# A helical minibinder against an actinomycete carrier domain

The target was a carrier domain-containing protein from Actinomycetes, and the sequence used may represent a single domain of it. Its binding site was a patch of helices and adjoining loops, where exposed hydrophobic side chains lay among serines and charged residues.

Target sequence: MSSTEEQKELALPATDVEEVVGEIFRDVLATDDPVDVTYSFFRIGGTSIMGAKVIARISARYRVQLSLRTIFEFPTVRDLAQVVETKVRSDVSGLSDAEVVALATRKE

Starting binder, 74 residues: SPSMREIIVAEADKQGDFESHEEAGKHMVNVYEKLQAAAGAAGIDEDSEDVLSVEQFAQLVEEWYAGYLKRKAA

The two are predicted to dock like this:
């Protein structure tokens, strides 16, 4: 008899943005396999050239400006999607870059 | 005077050792983005042969890292 309670499924997309970023990962990586949203793009076969394509597609899809650095600093679907959501939210809310930085650097 | 390509390679060589392709890429892209900002501030045209495009930079990372792995294996 075996226990499966500790086995964990692939971490699948939890938000619409995660679904879109995951689709972009799959398209650029040329794979039909589900992408675990917690795995680094570079660990699952991504190159810097492919990373540039990912950033370009996300930037066009959401009409945000993302630098190439973004895929290196936030290389998972989950983390990258969070960055995208933050940028989209700040545009809608009218938050300045200074306000975003202040939130990210919390002081006591 | 050194090109953006030469500066990026020199800085990566000085760092010497990286735990992963991802860490090398992070280091190299930080240098690249600083150089892009400096070129923009100096009024250098983005079409200049002295400025790397994103695609040229991404290819440089792959070429440098492949060479790094060979040097490390030797």
């Amino acid at each position: 008899m075996s226990s499966t309670e500790e086995q964990k499924e692939l971490a699948l997309p939890a938000t619409d943005v995660e679904e879109v970023v995951g689709e972009i990962f799959r398209d650029v990586l040329a794979t039909d396999d589900p992408v675990d949203v917690t795995y680094s793009f570079f660990r699952i076969g991504g190159t810097s050239i492919m990373g540039a394509k990912v950033i370009a597609r996300i930037s066009a899809r959401y009409r945000v400006q993302l630098s190439l650095r973004t895929i290196f600093e936030f290389p998972t679907v989950r983390d990258l999607a969070q960055v995208v959501e933050t940028k989209v939210r700040s545009d809608v809310s009218g938050l300045s870059d200074a306000e975003v930085v202040a939130l990210a650097t919390r002081k006591e | 005077s050194p090109s953006m390509r030469e500066i990026i390679v020199a800085e990566a060589d000085k760092q010497g050792d990286f735990e992963s392709h991802e860490e090398a890429g992070k280091h190299m892209v930080n240098v690249y983005e600083k150089l892009q900002a400096a070129a923009g501030a100096a009024g250098i045209d983005e079409d200049s042969e002295d400025v790397l495009s994103v695609e040229q930079f991404a290819q440089l990372v792959e070429e440098w890292y492949a060479g790094y792995l060979k040097r490390k294996a030797a």

All structures and binding changes described here were predictions of a computational model, not experimental observations.

The starting binder met the target with its second and third helices. Helix 2 ran from target Ser40 and Phe42 across Phe72 to Arg69, while helix 3 covered target Thr47, Ser48, Ile49 and Leu68. Each design was built from and ranked against the baseline, meaning the best design up to that point.

## Helix 2 and the surface around target Phe72

The V29F design ranked far lower than the starting baseline. Binder Val29, in helix 2, had nestled against target Leu68, Arg69 and Phe72, but with phenylalanine there the binder could not be placed reliably. The aromatic ring was probably too large for a space that valine already filled.

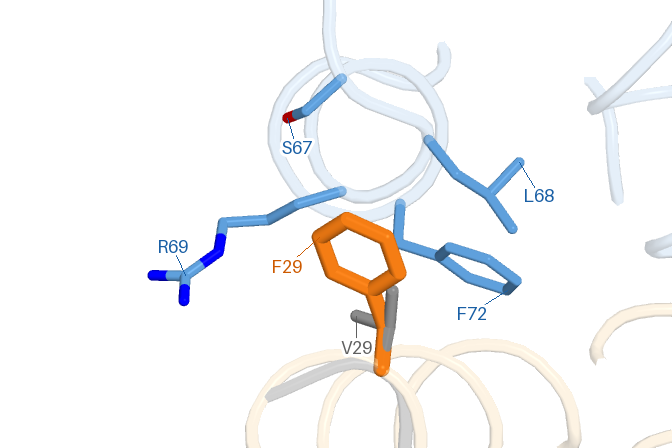
V29F laid onto the earlier design's pose, with the old side chain in gray, the new one in orange, and target Ser67, Leu68, Arg69 and Phe72 in blue. The close-ups each come from a single predicted structure, whose polar contacts are dashed; a bond that most other predictions lack is treated as absent in the text.

Combining E22P in helix 2 with F57D in helix 3 also gave a far lower rank. Binder Glu22 had hydrogen-bonded to target Ser40 and rested against Phe42 and Pro75, while binder Phe57 had covered target Leu68. No dependable complex emerged for the variant. Proline cannot make that side-chain hydrogen bond, and aspartate is a poor partner for leucine, so either mutation or both could have been responsible.

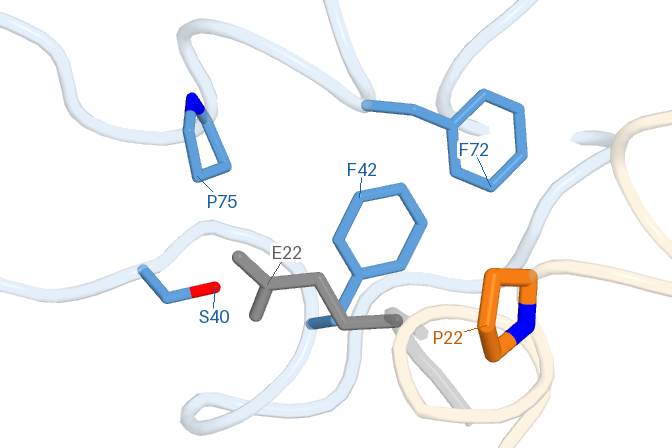
E22P laid onto the earlier design's pose, beside target Ser40, Phe42, Phe72 and Pro75.

With V29E, the design ranked lower than the baseline. Valine's contacts with target Leu68, Arg69 and Phe72 gave way to an uncertain binding arrangement. Although glutamate might have paired with the arginine, the cost of burying a charge beside leucine and phenylalanine plausibly outweighed any attraction.

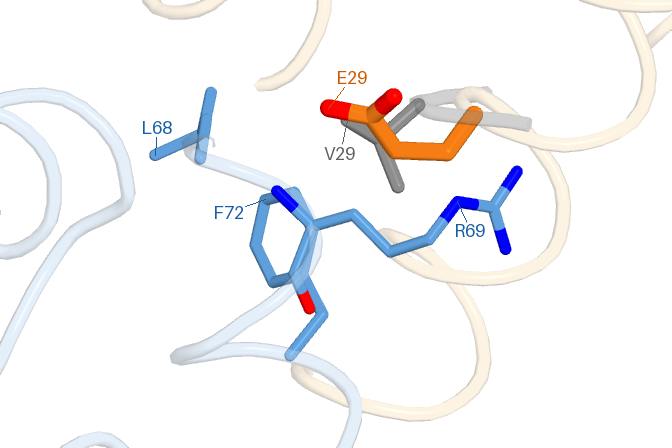
V29E with target Leu68, Arg69 and Phe72.

G25F, one turn earlier in helix 2, ranked far lower. Binder Gly25 had only grazed target Phe72, and the phenylalanine variant had no well-defined position on the target. Such a light contact need not mean spare room: the absence of a side chain may have been what let the helix lie so close.

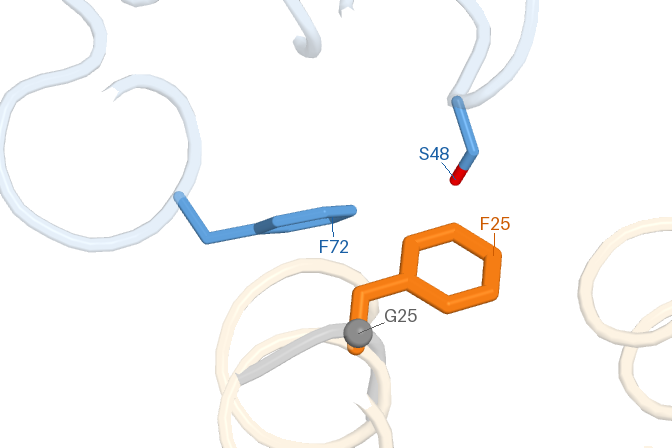
G25F laid onto the earlier design's pose, near target Ser48 and Phe72.

The Y32W design ranked far higher and became the baseline. Neither tyrosine nor tryptophan at this helix 2 position kept a steady contact with the target, although binder Glu22 gained packing against target Phe72. The contacts did not explain so large a change. One possibility was that the larger ring improved packing within the binder and settled its binding helices.

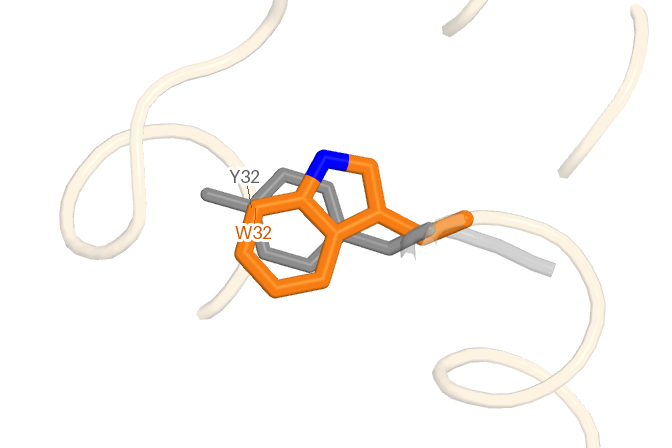
Y32W, with no target residue close enough to be drawn.

K26L and G40K, both in helix 2, together ranked higher, and both were carried forward. In the baseline, binder Lys26 had leaned on target Glu73, whereas Leu26 reached both Phe72 and Glu73. Binder position 40 had no lasting target contact before or after. Leucine against an aromatic ring offered a reasonable explanation, but neither mutation was tested alone, so the gain belonged to the pair.

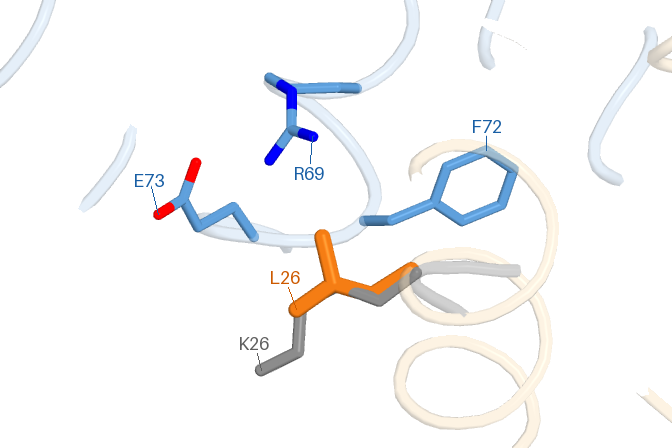
K26L with target Arg69, Phe72 and Glu73.

## Polar contacts around target Ser40 and Ser48

A design carrying V29N and E62S ranked lower. Binder Asn29 still lay against target Arg69 and Phe72, but presented a polar amide where valine had been hydrophobic. In helix 3, Glu62 had packed along target Thr47, Ser48 and Ile49 and hydrogen-bonded to both the backbone and side chain of Ser48. Ser62 bonded to the backbones of Ser48 and Ile49 and kept only the Ile49 packing.

Elsewhere, binder His21 reached target Thr47, and binder Gln59 gained contact with target Ile49 as binder Ala58 lost it. The added polarity at position 29 and the missing bond to the Ser48 hydroxyl were both plausible costs, and they could not be separated.

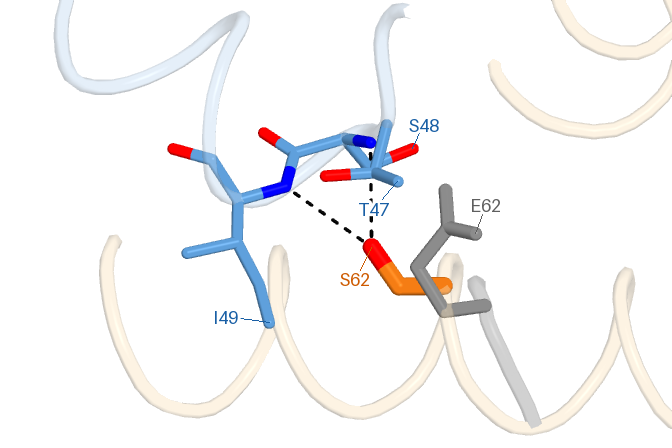
E62S with target Thr47, Ser48 and Ile49.

E22Y sent the ranking far lower. Binder Glu22 had hydrogen-bonded to target Ser40 while fitting against Phe42, Phe72 and Pro75, and the tyrosine variant yielded no trustworthy complex. Despite the aromatic neighbors, the site seemed unable to take a bulky ring in place of the carboxylate.

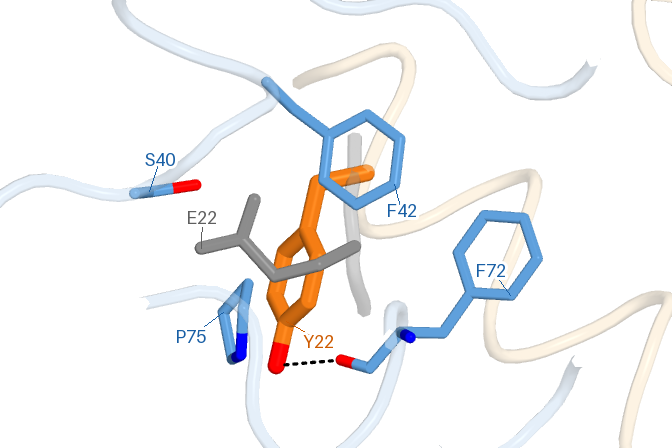
E22Y with target Ser40, Phe42, Phe72 and Pro75.

The neighboring mutation H21Y left the rank about the same and was not kept. Binder His21 had touched target Phe42 and hydrogen-bonded to Ser48. Tyr21 preserved these interactions, added a bond to the Ser48 backbone, and spread over Thr47, Ser48 and Phe72. The backbone of binder Ala58 also bonded to Ser48, and binder Gln59 met Ile49.

However, binder Glu62 lost its packing and hydrogen bonds with target Ser48 and bonded to Thr47 instead. The tyrosine appeared to gain its hold on Ser48 at the glutamate's expense, with no net benefit.

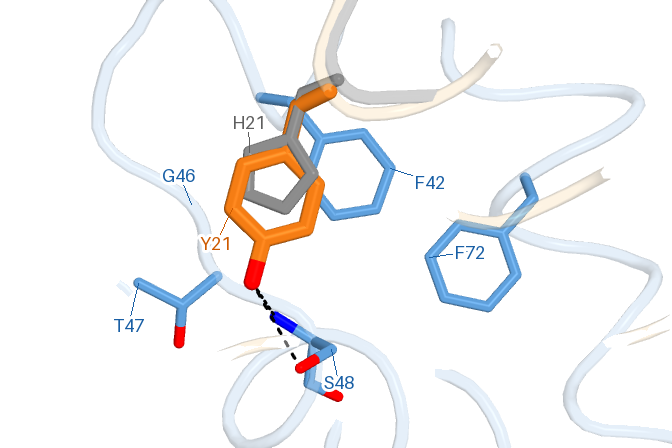
H21Y with target Phe42, Gly46, Thr47, Ser48 and Phe72.

With E62D, the design ranked higher and became the baseline. Binder Asp62 retained the glutamate's hydrogen bonds to target Ser48 and its packing against Thr47 and Ser48, while exchanging packing against Ile49 for a bond to that residue's backbone. Ser48 and Ile49 lay at the start of a target helix, where backbone NH groups typically lack partners. The shorter side chain probably placed its carboxylate better to cap them.

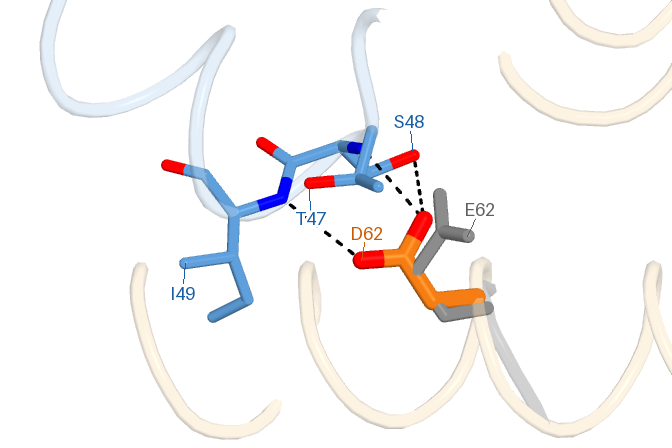
E62D with target Thr47, Ser48 and Ile49.

E55D, in helix 3, ranked about level with the baseline and was set aside. Binder Glu55 had just brushed target Ile49, and Asp55 made similarly faint contact with Ile49 and Ala52. At this edge of the interface, the length of the acid seemed to matter little.

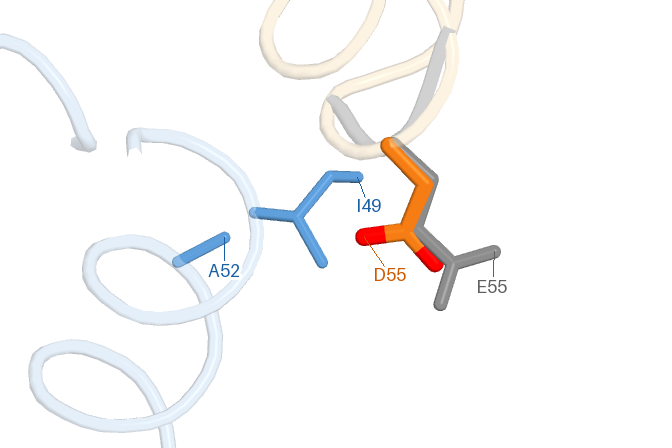
E55D with target Ile49 and Ala52.

The rank was also essentially unchanged by E22D, so the glutamate stayed. Binder Asp22 reproduced the hydrogen bond to target Ser40 and the packing against Phe42, Phe72 and Pro75. Set beside the tyrosine result, this suggested that either acid could fit the space and satisfy the serine.

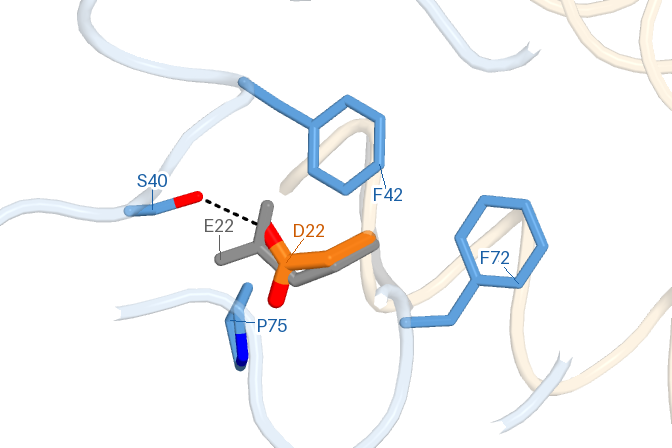
E22D with target Ser40, Phe42, Phe72 and Pro75.

## The surface spanning target Phe42, Ile49 and Leu68

Q59Y produced a design of about equal rank, and the baseline stood. Glutamine and tyrosine at this helix 3 position both lay against target Ile49. The ring found no additional partner, which was consistent with a tolerant position where extra size brought little.

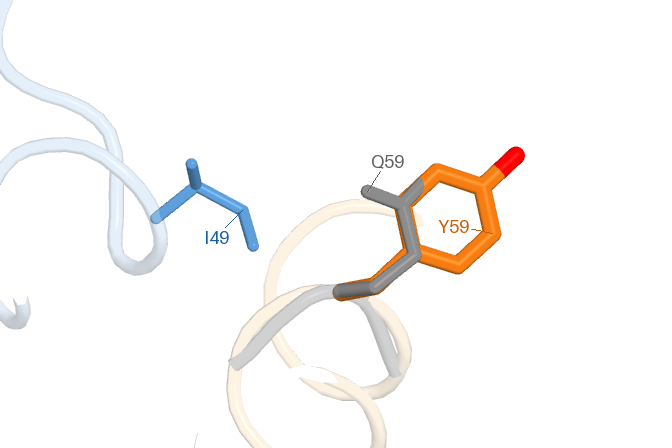
Q59Y with target Ile49.

Together, A58Y and Q59L ranked lower. Binder Ala58 had sat against target Ser48 and Ile49, and Tyr58 extended that contact to Ala52 and Phe72 while hydrogen-bonding to the Leu68 backbone. Leu59 kept the glutamine's contact with Ile49. Binder Trp32 now touched target Leu68, but binder Phe57 lost its packing there, as did binder Glu33 against target Arg69. The tyrosine may have wedged the interface out of its earlier fit, although a cost from Leu59 could not be excluded.

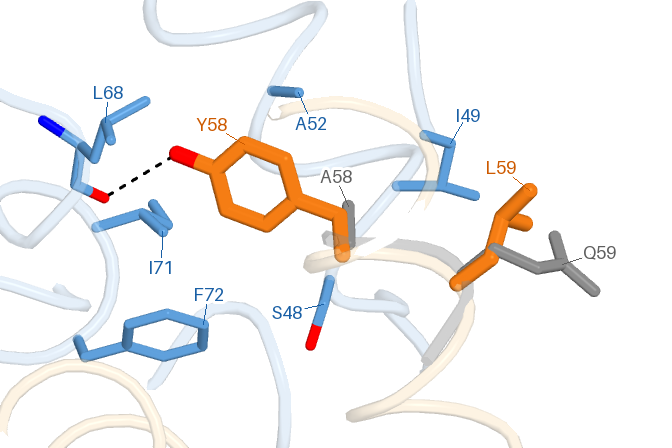
A58Y and Q59L with target Ser48, Ile49, Ala52, Leu68, Ile71 and Phe72.

Back in helix 2, H21D ranked lower than the baseline. Binder Asp21 still touched target Phe42 but lacked the histidine's hydrogen bond to Ser48. Since histidine and tyrosine had both made that bond and ranked alike, the position appeared to suit a polar ring long enough to reach the serine.

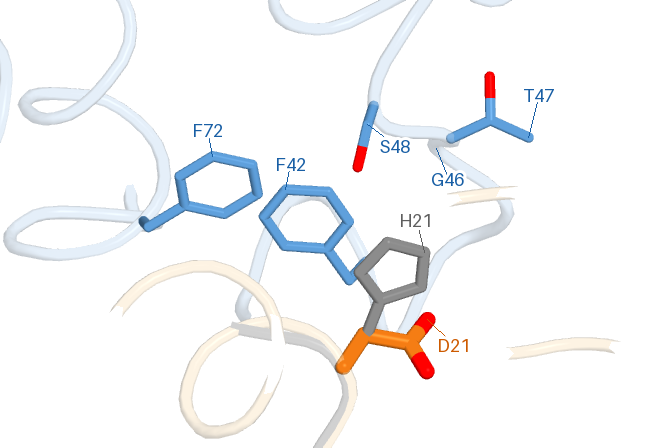
H21D with target Phe42, Gly46, Thr47, Ser48 and Phe72.

Pairing V54I with D62S in helix 3 gave a lower-ranking design. Binder Val54 had packed against target Leu68, which the larger Ile54 only skimmed. Ser62 kept the aspartate's bonds to the backbones of target Ser48 and Ile49 and touched Ile49, but lost the bond to the Ser48 hydroxyl and the packing against Thr47 and Ser48. Binder His21 gained contact with Thr47. Both designs containing Ser62 had thus ranked lower, which hinted at a preference for an acid, but each carried another mutation that could have contributed.

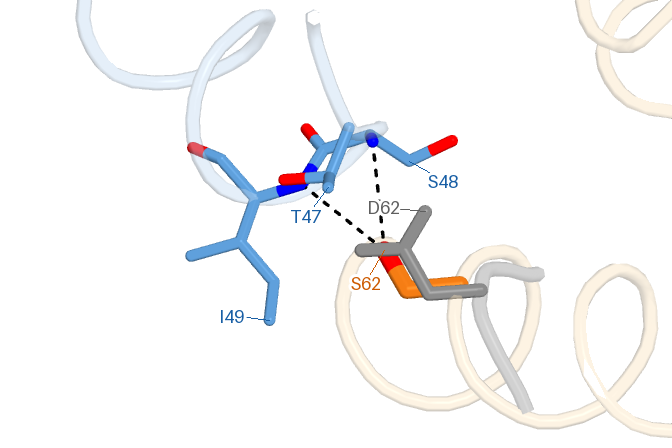
D62S with target Thr47, Ser48 and Ile49.

## The whole interface

The best design overall carried K26L, Y32W, G40K and E62D. It ranked far higher than the start, and its interface was predicted with confidence.

Final binder sequence: SPSMREIIVAEADKQGDFESHEEAGLHMVNVWEKLQAAAKAAGIDEDSEDVLSVEQFAQLVDEWYAGYLKRKAA

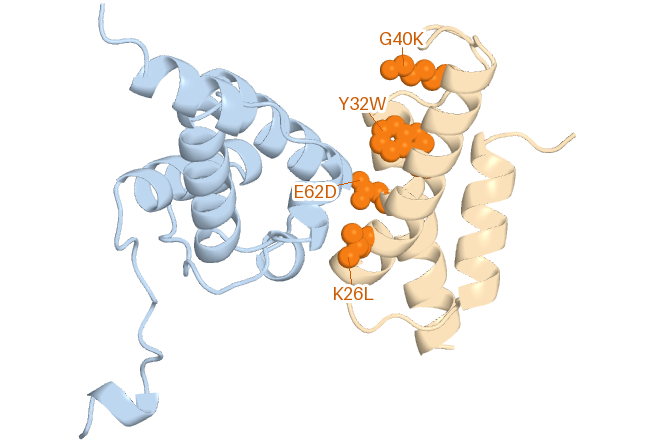
The whole final complex, with the target in pale blue, the binder in pale orange, and the side chains that differ from the start as orange spheres.

The predictions favored a close-fitting, nonpolar stretch of helix 2 over target Phe72, with glycine at binder position 25 and a compact valine at 29. Leucine at 26 extended that surface, though its benefit was seen only alongside Lys40. Tryptophan at 32 brought the largest predicted gain without a steady target contact of its own. In the final model, binder Val54 and Phe57 covered target Leu68, while binder Asn30 and Glu33, which were never varied, held target Arg69 through a hydrogen bond and a salt bridge.

Around that center, the predictions favored well-placed partners for the target's serines. Aspartate at binder position 62 engaged target Ser48 and the Ile49 backbone, histidine or tyrosine at 21 bridged target Phe42 and Ser48, and either acid at 22 satisfied target Ser40. Binder positions 55 and 59 tolerated the single mutations tried.

The predictions disfavored bulky rings at binder positions 22, 25 and 29, and acids at 21 and 29. Proline at 22, asparagine at 29, isoleucine at 54, aspartate at 57, tyrosine at 58, leucine at 59 and serine at 62 were suspect only on the evidence of paired mutations. Across the series, fitting the available space and preserving the existing hydrogen bonds appeared to matter more than reaching additional target residues.